# Editing a nanobody against the thioester hydrolase YbgC

The target is acyl-CoA thioester hydrolase YbgC from Alphaproteobacteria.

Target sequence: MTHRFAIRVYYEDTDMGGIVYHANYLKFIERARSAWVREMGIDQNVMRERDGMIFAVRRVEADYLGSAKFDDQLEVETRTTAVTGARLVMEQKVLRGEELLFQAVVTVVCLNDAGQPARLPANIRLILH

Starting nanobody, numbered sequentially rather than by an antibody scheme: QVQLVESGGGSAQPGGSLRLSCAVSGSIPNLLMMGWFRQAPGKQRELVARIVEDTGIANYADSVKGRFTISRDNGWNTVYLQSNSLKPEDSAVYYCNVREITPDGDGAYSYWGQGTQVTVSS

The two are predicted to dock like this:
Amino acid sequence: MTHRFAIRVYYEDTDMGGIVYHANYLKFIERARSAWVREMGIDQNVMRERDGMIFAVRRVEADYLGSAKFDDQLEVETRTTAVTGARLVMEQKVLRGEELLFQAVVTVVCLNDAGQPARLPANIRLILH
Amino acid sequence: QVQLVESGGGSAQPGGSLRLSCAVSGSIPNLLMMGWFRQAPGKQRELVARIVEDTGIANYADSVKGRFTISRDNGWNTVYLQSNSLKPEDSAVYYCNVREITPDGDGAYSYWGQGTQVTVSS
Repeated sequence: MTHRFAIRVYYEDTDMGGIVYHANYLKFIERARSAWVREMGIDQNVMRERDGMIFAVRRVEADYLGSAKFDDQLEVETRTTAVTGARLVMEQKVLRGEELLFQAVVTVVCLNDAGQPARLPANIRLILH
Repeated sequence: QVQLVESGGGSAQPGGSLRLSCAVSGSIPNLLMMGWFRQAPGKQRELVARIVEDTGIANYADSVKGRFTISRDNGWNTVYLQSNSLKPEDSAVYYCNVREITPDGDGAYSYWGQGTQVTVSS
């Protein structure tokens, strides 16, 4: 199942050359992940308050394949490739129409109150799988 | 002991509607979610729709999105699947499923109904 999240590019997203600054693709895909997690049925505030756990990005492997510019309408696609007791792995793509501009593999872990890696609880694993 | 009994299956014409029901009996103190799966001949069982108890959020397979609606009563004693705009490819045995988190929070129990046949004429 692939989640889709719409982004419109604003001036704040671009550099002096008029194209999206490379780091802002990471912000686009973060917004998509947050929306996806909520739409799957996870309240991250409850996760923190009840379980003492938060999601943290462990690794991003990214390819920058094309440029986006002011006022482009983009779509972020997110799909889960692995859900284990240790980590959540996702493939995320940023497209303009049919054109693939950016692709990443993102690894997320769960951290406890002490900031240490913790197992993904069964409810989280079952909801996101 | 937990028991799931599906009803509301049967025959429909293309474009028709069916409302599936699943009566859930027994104690499920750590209910996680309820859902519907289906299996057509020669195909793998697939998720159709599910609803998470904690948030009330529902998710649907792409093939039924916009046509099917999962819902439940306030007490989570019955889960429904309103199946509109039916197509021949919706023909399958439909299974009710309930997931419960184990007391230690690290696993889950899974409960299944016997299934109810849905047949959409071609």

All structures and outcomes here are computed predictions about the interface, untested by experiment.

Trial 1. What does isoleucine in place of Leu32, in the binder's CDR1, do? Result: The variant ranks lower than the starting design, which remains the running best. Leu32 rests against the target helix at Asn123, Leu126 and Ile127, whereas the variant cannot be placed reliably. Both side chains are equally large and hydrophobic, so branching closer to the backbone may spoil the fit.

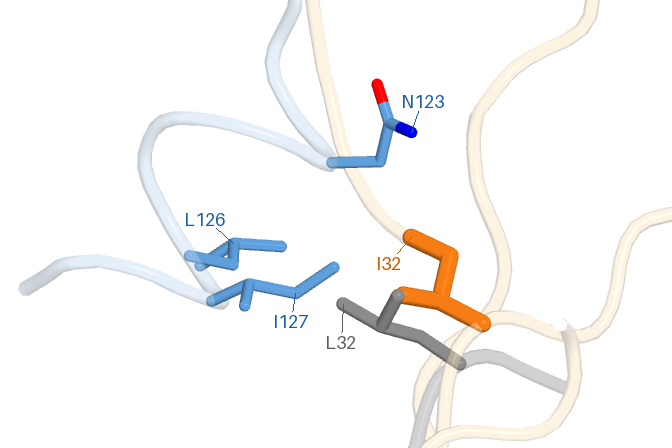
Isoleucine (orange) in place of binder Leu32 (gray), with target Asn123, Leu126 and Ile127 (blue). In every panel, a dashed line is a polar contact in that particular model; the text counts only contacts that most of the models share.

Trial 2. How does alanine in place of Val52, in CDR2, fare? Result: It ranks far lower. Val52 lies against target Ile127, and with alanine no dependable binding arrangement emerges. Removing two methyl groups probably leaves a gap beside that hydrophobic residue.

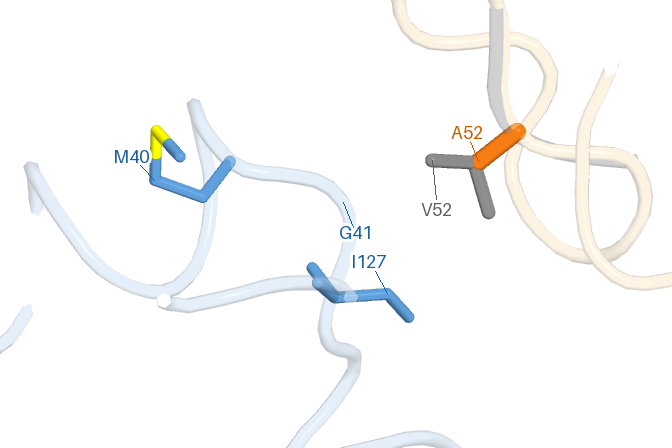
Alanine in place of binder Val52, overlaid on the earlier pose, with target Met40, Gly41 and Ile127.

Trial 3. What about lysine in place of the binder's Arg50, also in CDR2? Result: The edit is predicted to be strongly deleterious. The arginine hydrogen-bonds to the backbone of target Met40 and Ile127, while the lysine variant's placement is uncertain. Lysine keeps the charge, but its single amino group probably cannot span both sites as arginine's broad guanidinium does.

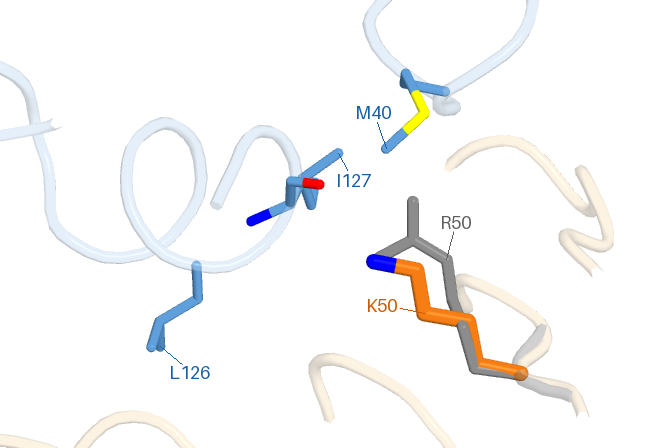
Lysine in place of binder Arg50, overlaid on the earlier pose, with target Met40, Leu126 and Ile127.

Trial 4. What happens with phenylalanine in place of Leu32 and serine in place of Gly105, in CDR3? Result: The pair ranks far lower. Leu32's helix contacts and Gly105's backbone hydrogen bond with target Ala122 give way to an unresolved interface. Either larger residue could crowd the helix, but their effects cannot be separated.

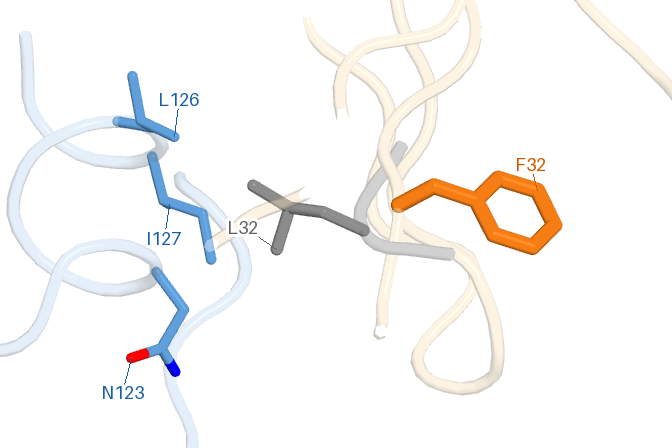
Phenylalanine in place of binder Leu32, overlaid on the earlier pose, with target Asn123, Leu126 and Ile127.

Trial 5. What does phenylalanine in place of Asn59, in CDR2, do? Result: The prediction is strongly deleterious. Asn59 hydrogen-bonds to the backbone of target Glu39 and touches Met40. The variant has no trustworthy pose, perhaps because the ring adds bulk and cannot supply that bond.

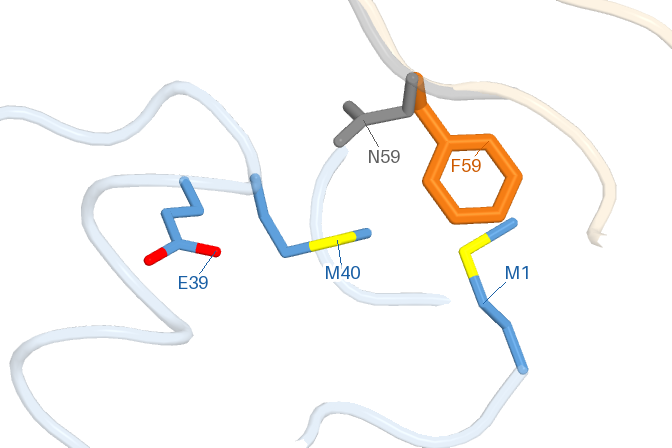
Phenylalanine in place of binder Asn59, overlaid on the earlier pose, with target Glu39 and Met40.

Trial 6. How does tyrosine in place of Thr55, in CDR2, fare? Result: The design ranks far lower. Thr55 sits against target Gly41 and hydrogen-bonds to its backbone, but the variant's contacts are undetermined. Tyrosine's hydroxyl probably lies too far out to serve the same loop.

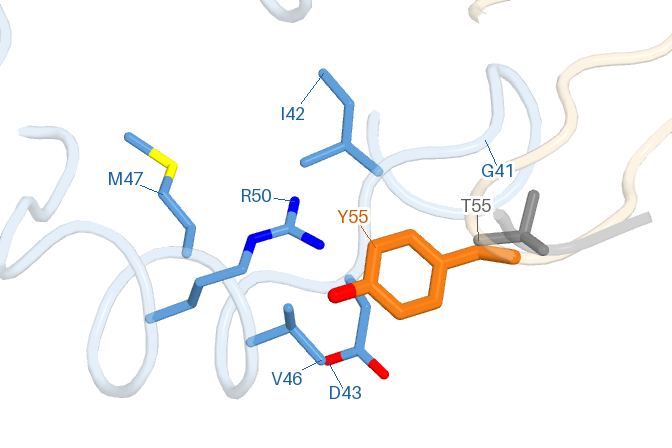
Tyrosine in place of binder Thr55, overlaid on the earlier pose, with target Gly41, Asp43 and Val46.

Trial 7. What about glutamate in place of Asp54, in CDR2? Result: This ranks higher and becomes the running best. Both acids form a salt bridge with the target's Arg50. Glutamate's extra methylene may let the charges meet more comfortably.

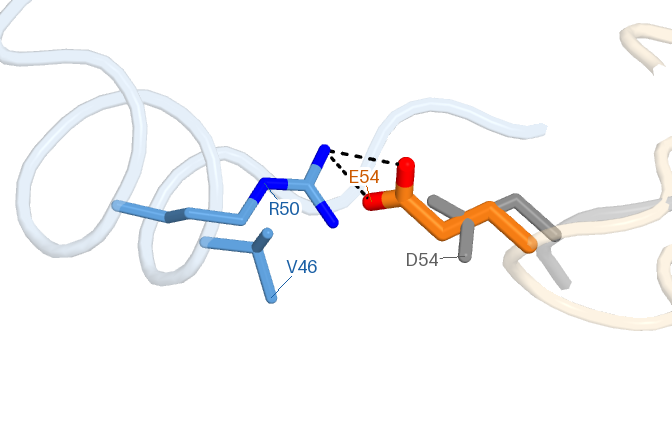
Glutamate in place of binder Asp54, with target Val46 and Arg50.

Trial 8. What follows from tyrosine in place of Asp106, in CDR3? Result: The edit is predicted to be strongly deleterious. Asp106 forms salt bridges with target Arg119 and Arg125, plus a backbone hydrogen bond to Arg125. The variant cannot be positioned confidently, possibly because nothing in this design offsets the lost charge pairing.

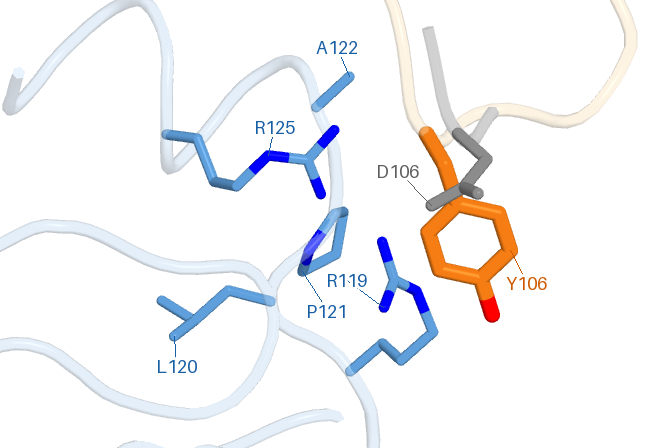
Tyrosine in place of binder Asp106, overlaid on the earlier pose, with target Arg119, Pro121 and Arg125.

Trial 9. How does asparagine in place of Arg99, in CDR3, fare? Result: It ranks far lower. Arg99 only grazes target Leu126, yet the variant yields no reliable complex. So light a contact does not explain the drop.

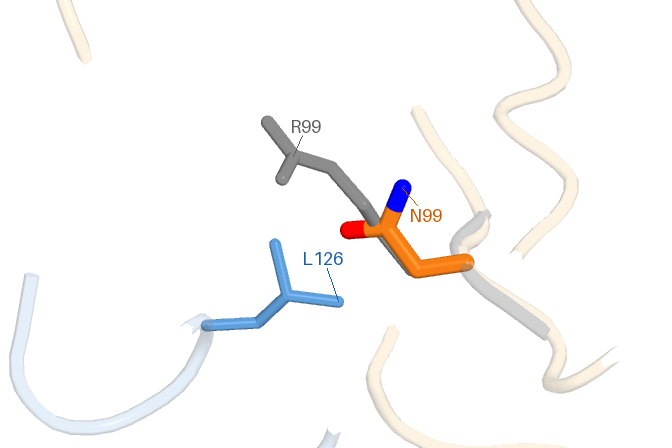
Asparagine in place of binder Arg99, overlaid on the earlier pose, with target Leu126.

Trial 10. What happens with lysine in place of Ala58, in CDR2, and tyrosine in place of Asp106? Result: Together they rank far lower. Ala58 hardly reaches target Glu39, Asp106 pairs with two target arginines, and the variant's placement is unclear. Tyrosine alone already ranks far lower, so lysine's effect is unknown.

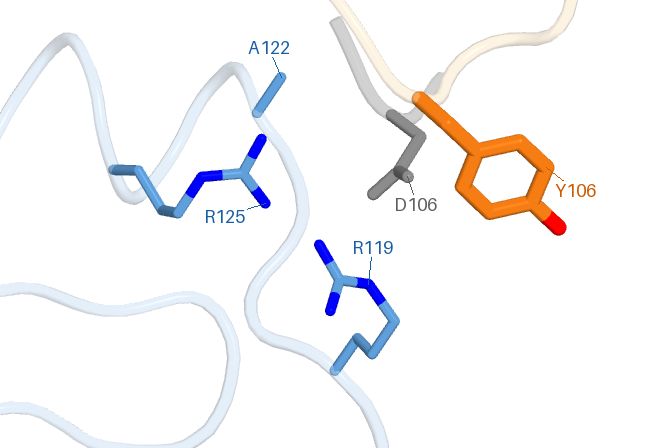
Tyrosine in place of binder Asp106, overlaid on the earlier pose, with target Arg119, Ala122 and Arg125.

Trial 11. What does phenylalanine in place of Arg99 do? Result: This edit is predicted to be strongly deleterious. A hydrophobic ring might seem suited to target Leu126, which Arg99 brushes, but no convincing pose results. The contacts leave the reason open.

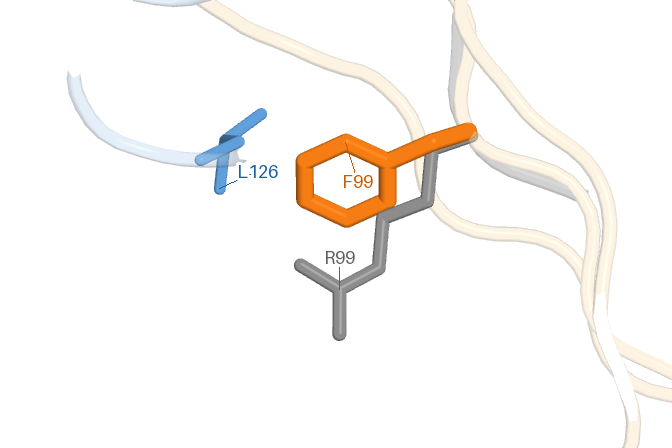
Phenylalanine in place of binder Arg99, overlaid on the earlier pose, with target Leu126.

Trial 12. What about valine in place of Ile57, in CDR2? Result: The edit is predicted to be beneficial and joins Glu54 in the running best. Both residues rest on target Gly41. Valine, one carbon smaller, may settle more easily against this loop, although the unchanged contact does not establish that.

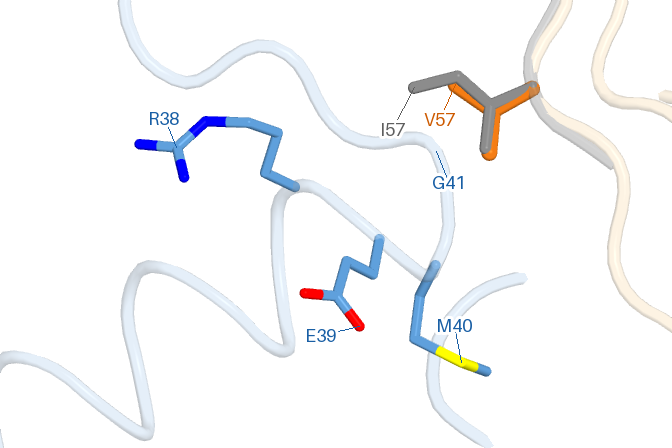
Valine in place of binder Ile57, with target Arg38, Glu39, Met40 and Gly41.

Trial 13. How do tyrosine in place of Asp106 and serine in place of its CDR3 neighbor Gly107 fare? Result: The pair is predicted to be roughly neutral and is not kept. Tyr106 trades the salt bridges for packing against target Arg119, Leu120 and Pro121, retaining the backbone hydrogen bond to Arg125. Ser107, like glycine, only skims target Ala122 and Arg125. The ring's packing may compensate for the lost charge here.

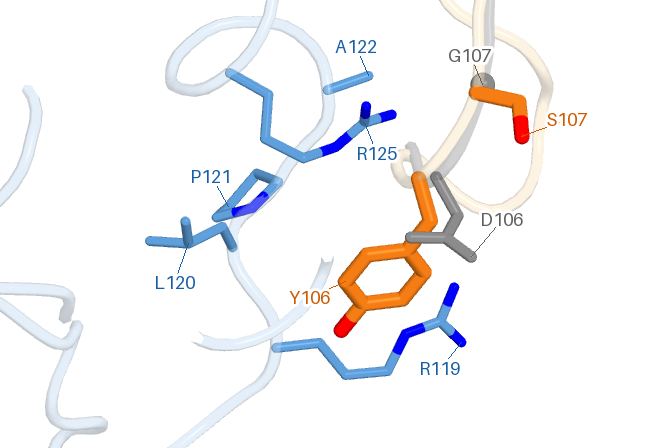
Tyrosine and serine in place of binder Asp106 and Gly107, with target Arg119 through Ala122 and Arg125.

Trial 14. What does tyrosine in place of Asp106 do alone, now that Val57 is present? Result: It ranks far lower. The salt bridges to target Arg119 and Arg125 are lost, and no dependable arrangement replaces them. Comparison with trial 13 suggests that Ser107 helps accommodate tyrosine, perhaps through loop shape.

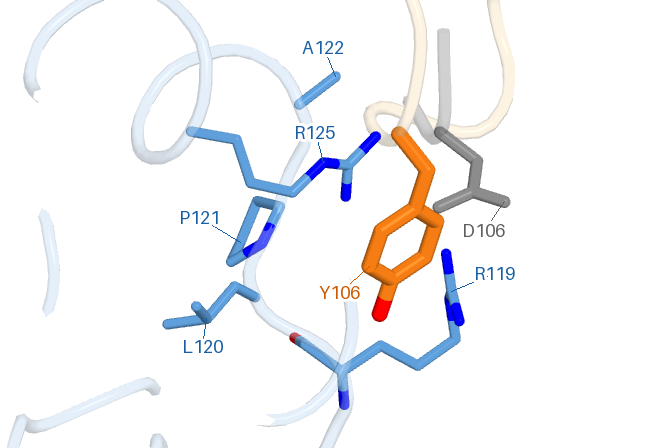
Tyrosine in place of binder Asp106, overlaid on the earlier pose, with target Arg119, Pro121 and Arg125.

Trial 15. What happens with serine in place of Leu32 and arginine in place of Asp106? Result: The combination is predicted to be strongly deleterious. Its contacts cannot be assigned. Serine gives up leucine's hydrophobic surface against the target helix, and arginine puts positive charge where aspartate paired with two target arginines. Either or both could be responsible.

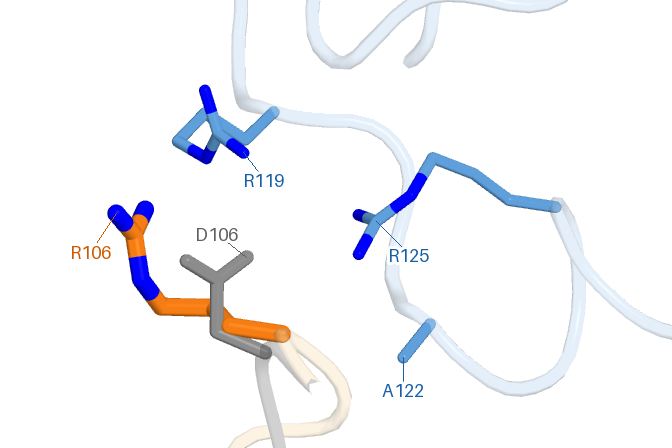
Arginine in place of binder Asp106, overlaid on the earlier pose, with target Arg119, Ala122 and Arg125.

Trial 16. How does histidine in place of Arg99 fare? Result: The variant ranks far lower. Arginine's faint contact with target Leu126 again gives way to an uncertain pose. Position 99 may matter indirectly, by influencing the shape of CDR3.

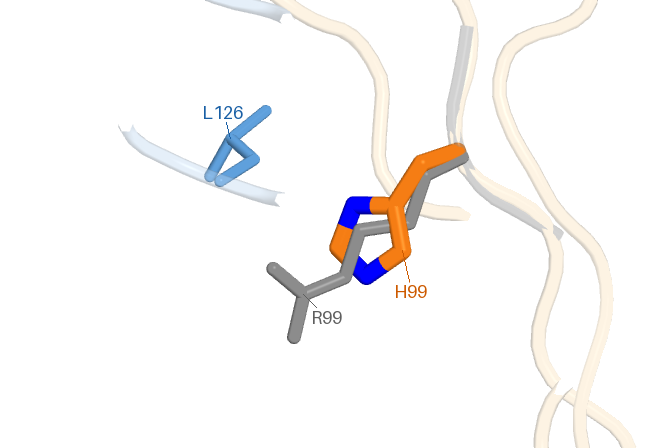
Histidine in place of binder Arg99, overlaid on the earlier pose, with target Leu126.

Trial 17. What about valine in place of Gly107? Result: The prediction is strongly deleterious. Gly107 scarcely meets target Ala122 and Arg125, and the variant lacks a credible placement. Since serine is tolerated alongside Tyr106, valine's branched bulk may be what strains the loop.

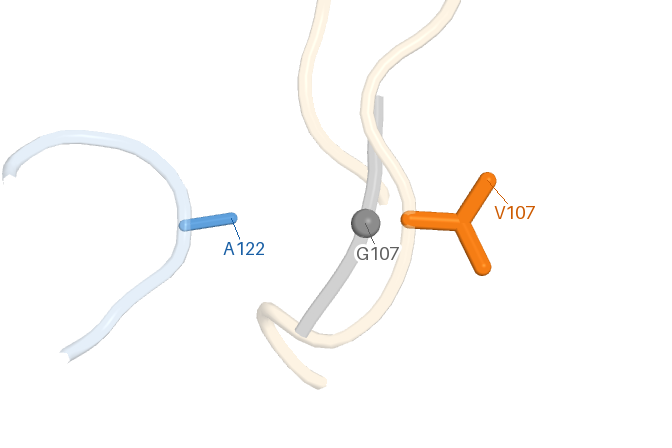
Valine in place of binder Gly107, overlaid on the earlier pose, with target Ala122.

Trial 18. What happens with histidine in place of Arg99 and tyrosine in place of Asp106? Result: The pair ranks higher and becomes the running best. His99, like arginine, only grazes target Leu126. Tyr106 exchanges the salt bridges for packing along target Arg119, Leu120 and Pro121 and keeps the backbone hydrogen bond to Arg125. The binder's Arg50 also gains packing against target Ile127. Each edit alone ranks far lower on the same design, so the gain depends on both. The contacts do not show why, though the two may jointly reshape CDR3.

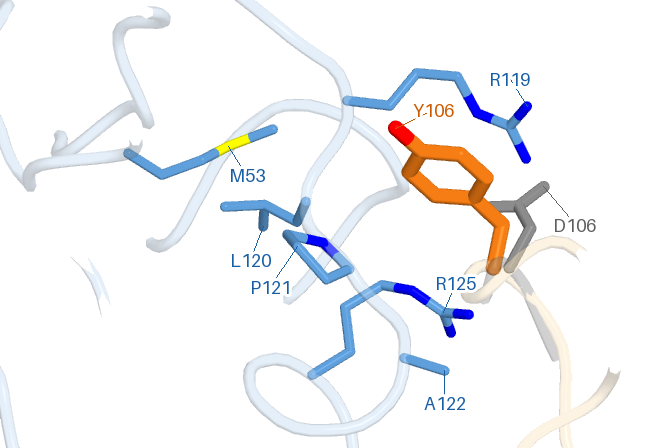
Tyrosine in place of binder Asp106, with target Met53, Arg119, Leu120, Pro121 and Arg125.

The overall best design carries Glu54, Val57, His99 and Tyr106. It ranks far higher than the start, and its interface is predicted with moderate confidence.

Final sequence: QVQLVESGGGSAQPGGSLRLSCAVSGSIPNLLMMGWFRQAPGKQRELVARIVEETGVANYADSVKGRFTISRDNGWNTVYLQSNSLKPEDSAVYYCNVHEITPDGYGAYSYWGQGTQVTVSS

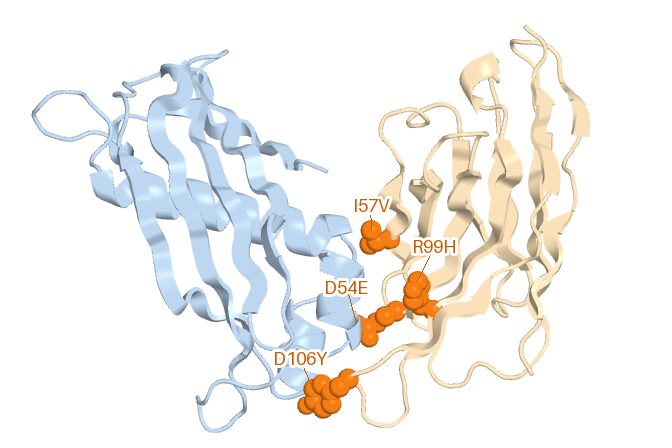
The whole final complex, with the target pale blue, the binder pale orange and side chains that differ from the start as orange spheres.

Against this target, the predictions favor hydrophobic side chains along the helix from Ala122 to Ile127, supplied by binder Leu32, Met33, Val52 and Ile101. They also favor hydrogen bonds to the target's backbone from binder Arg50, Thr55, Asn59 and Gly105. In CDR2, glutamate at 54 is preferred opposite the target's Arg50, and valine at 57 against target Gly41. Binder position 106 takes either aspartate, pairing with target Arg119 and Arg125, or tyrosine lying along the Arg119 to Pro121 loop, which comes out ahead only when accompanied by His99.

The predictions disfavor introducing Tyr106 or replacing Arg99 alone. Other binder edits to avoid are isoleucine at 32, lysine at 50, alanine at 52, valine at 107, and bulky rings at the hydrogen-bonding positions 55 and 59.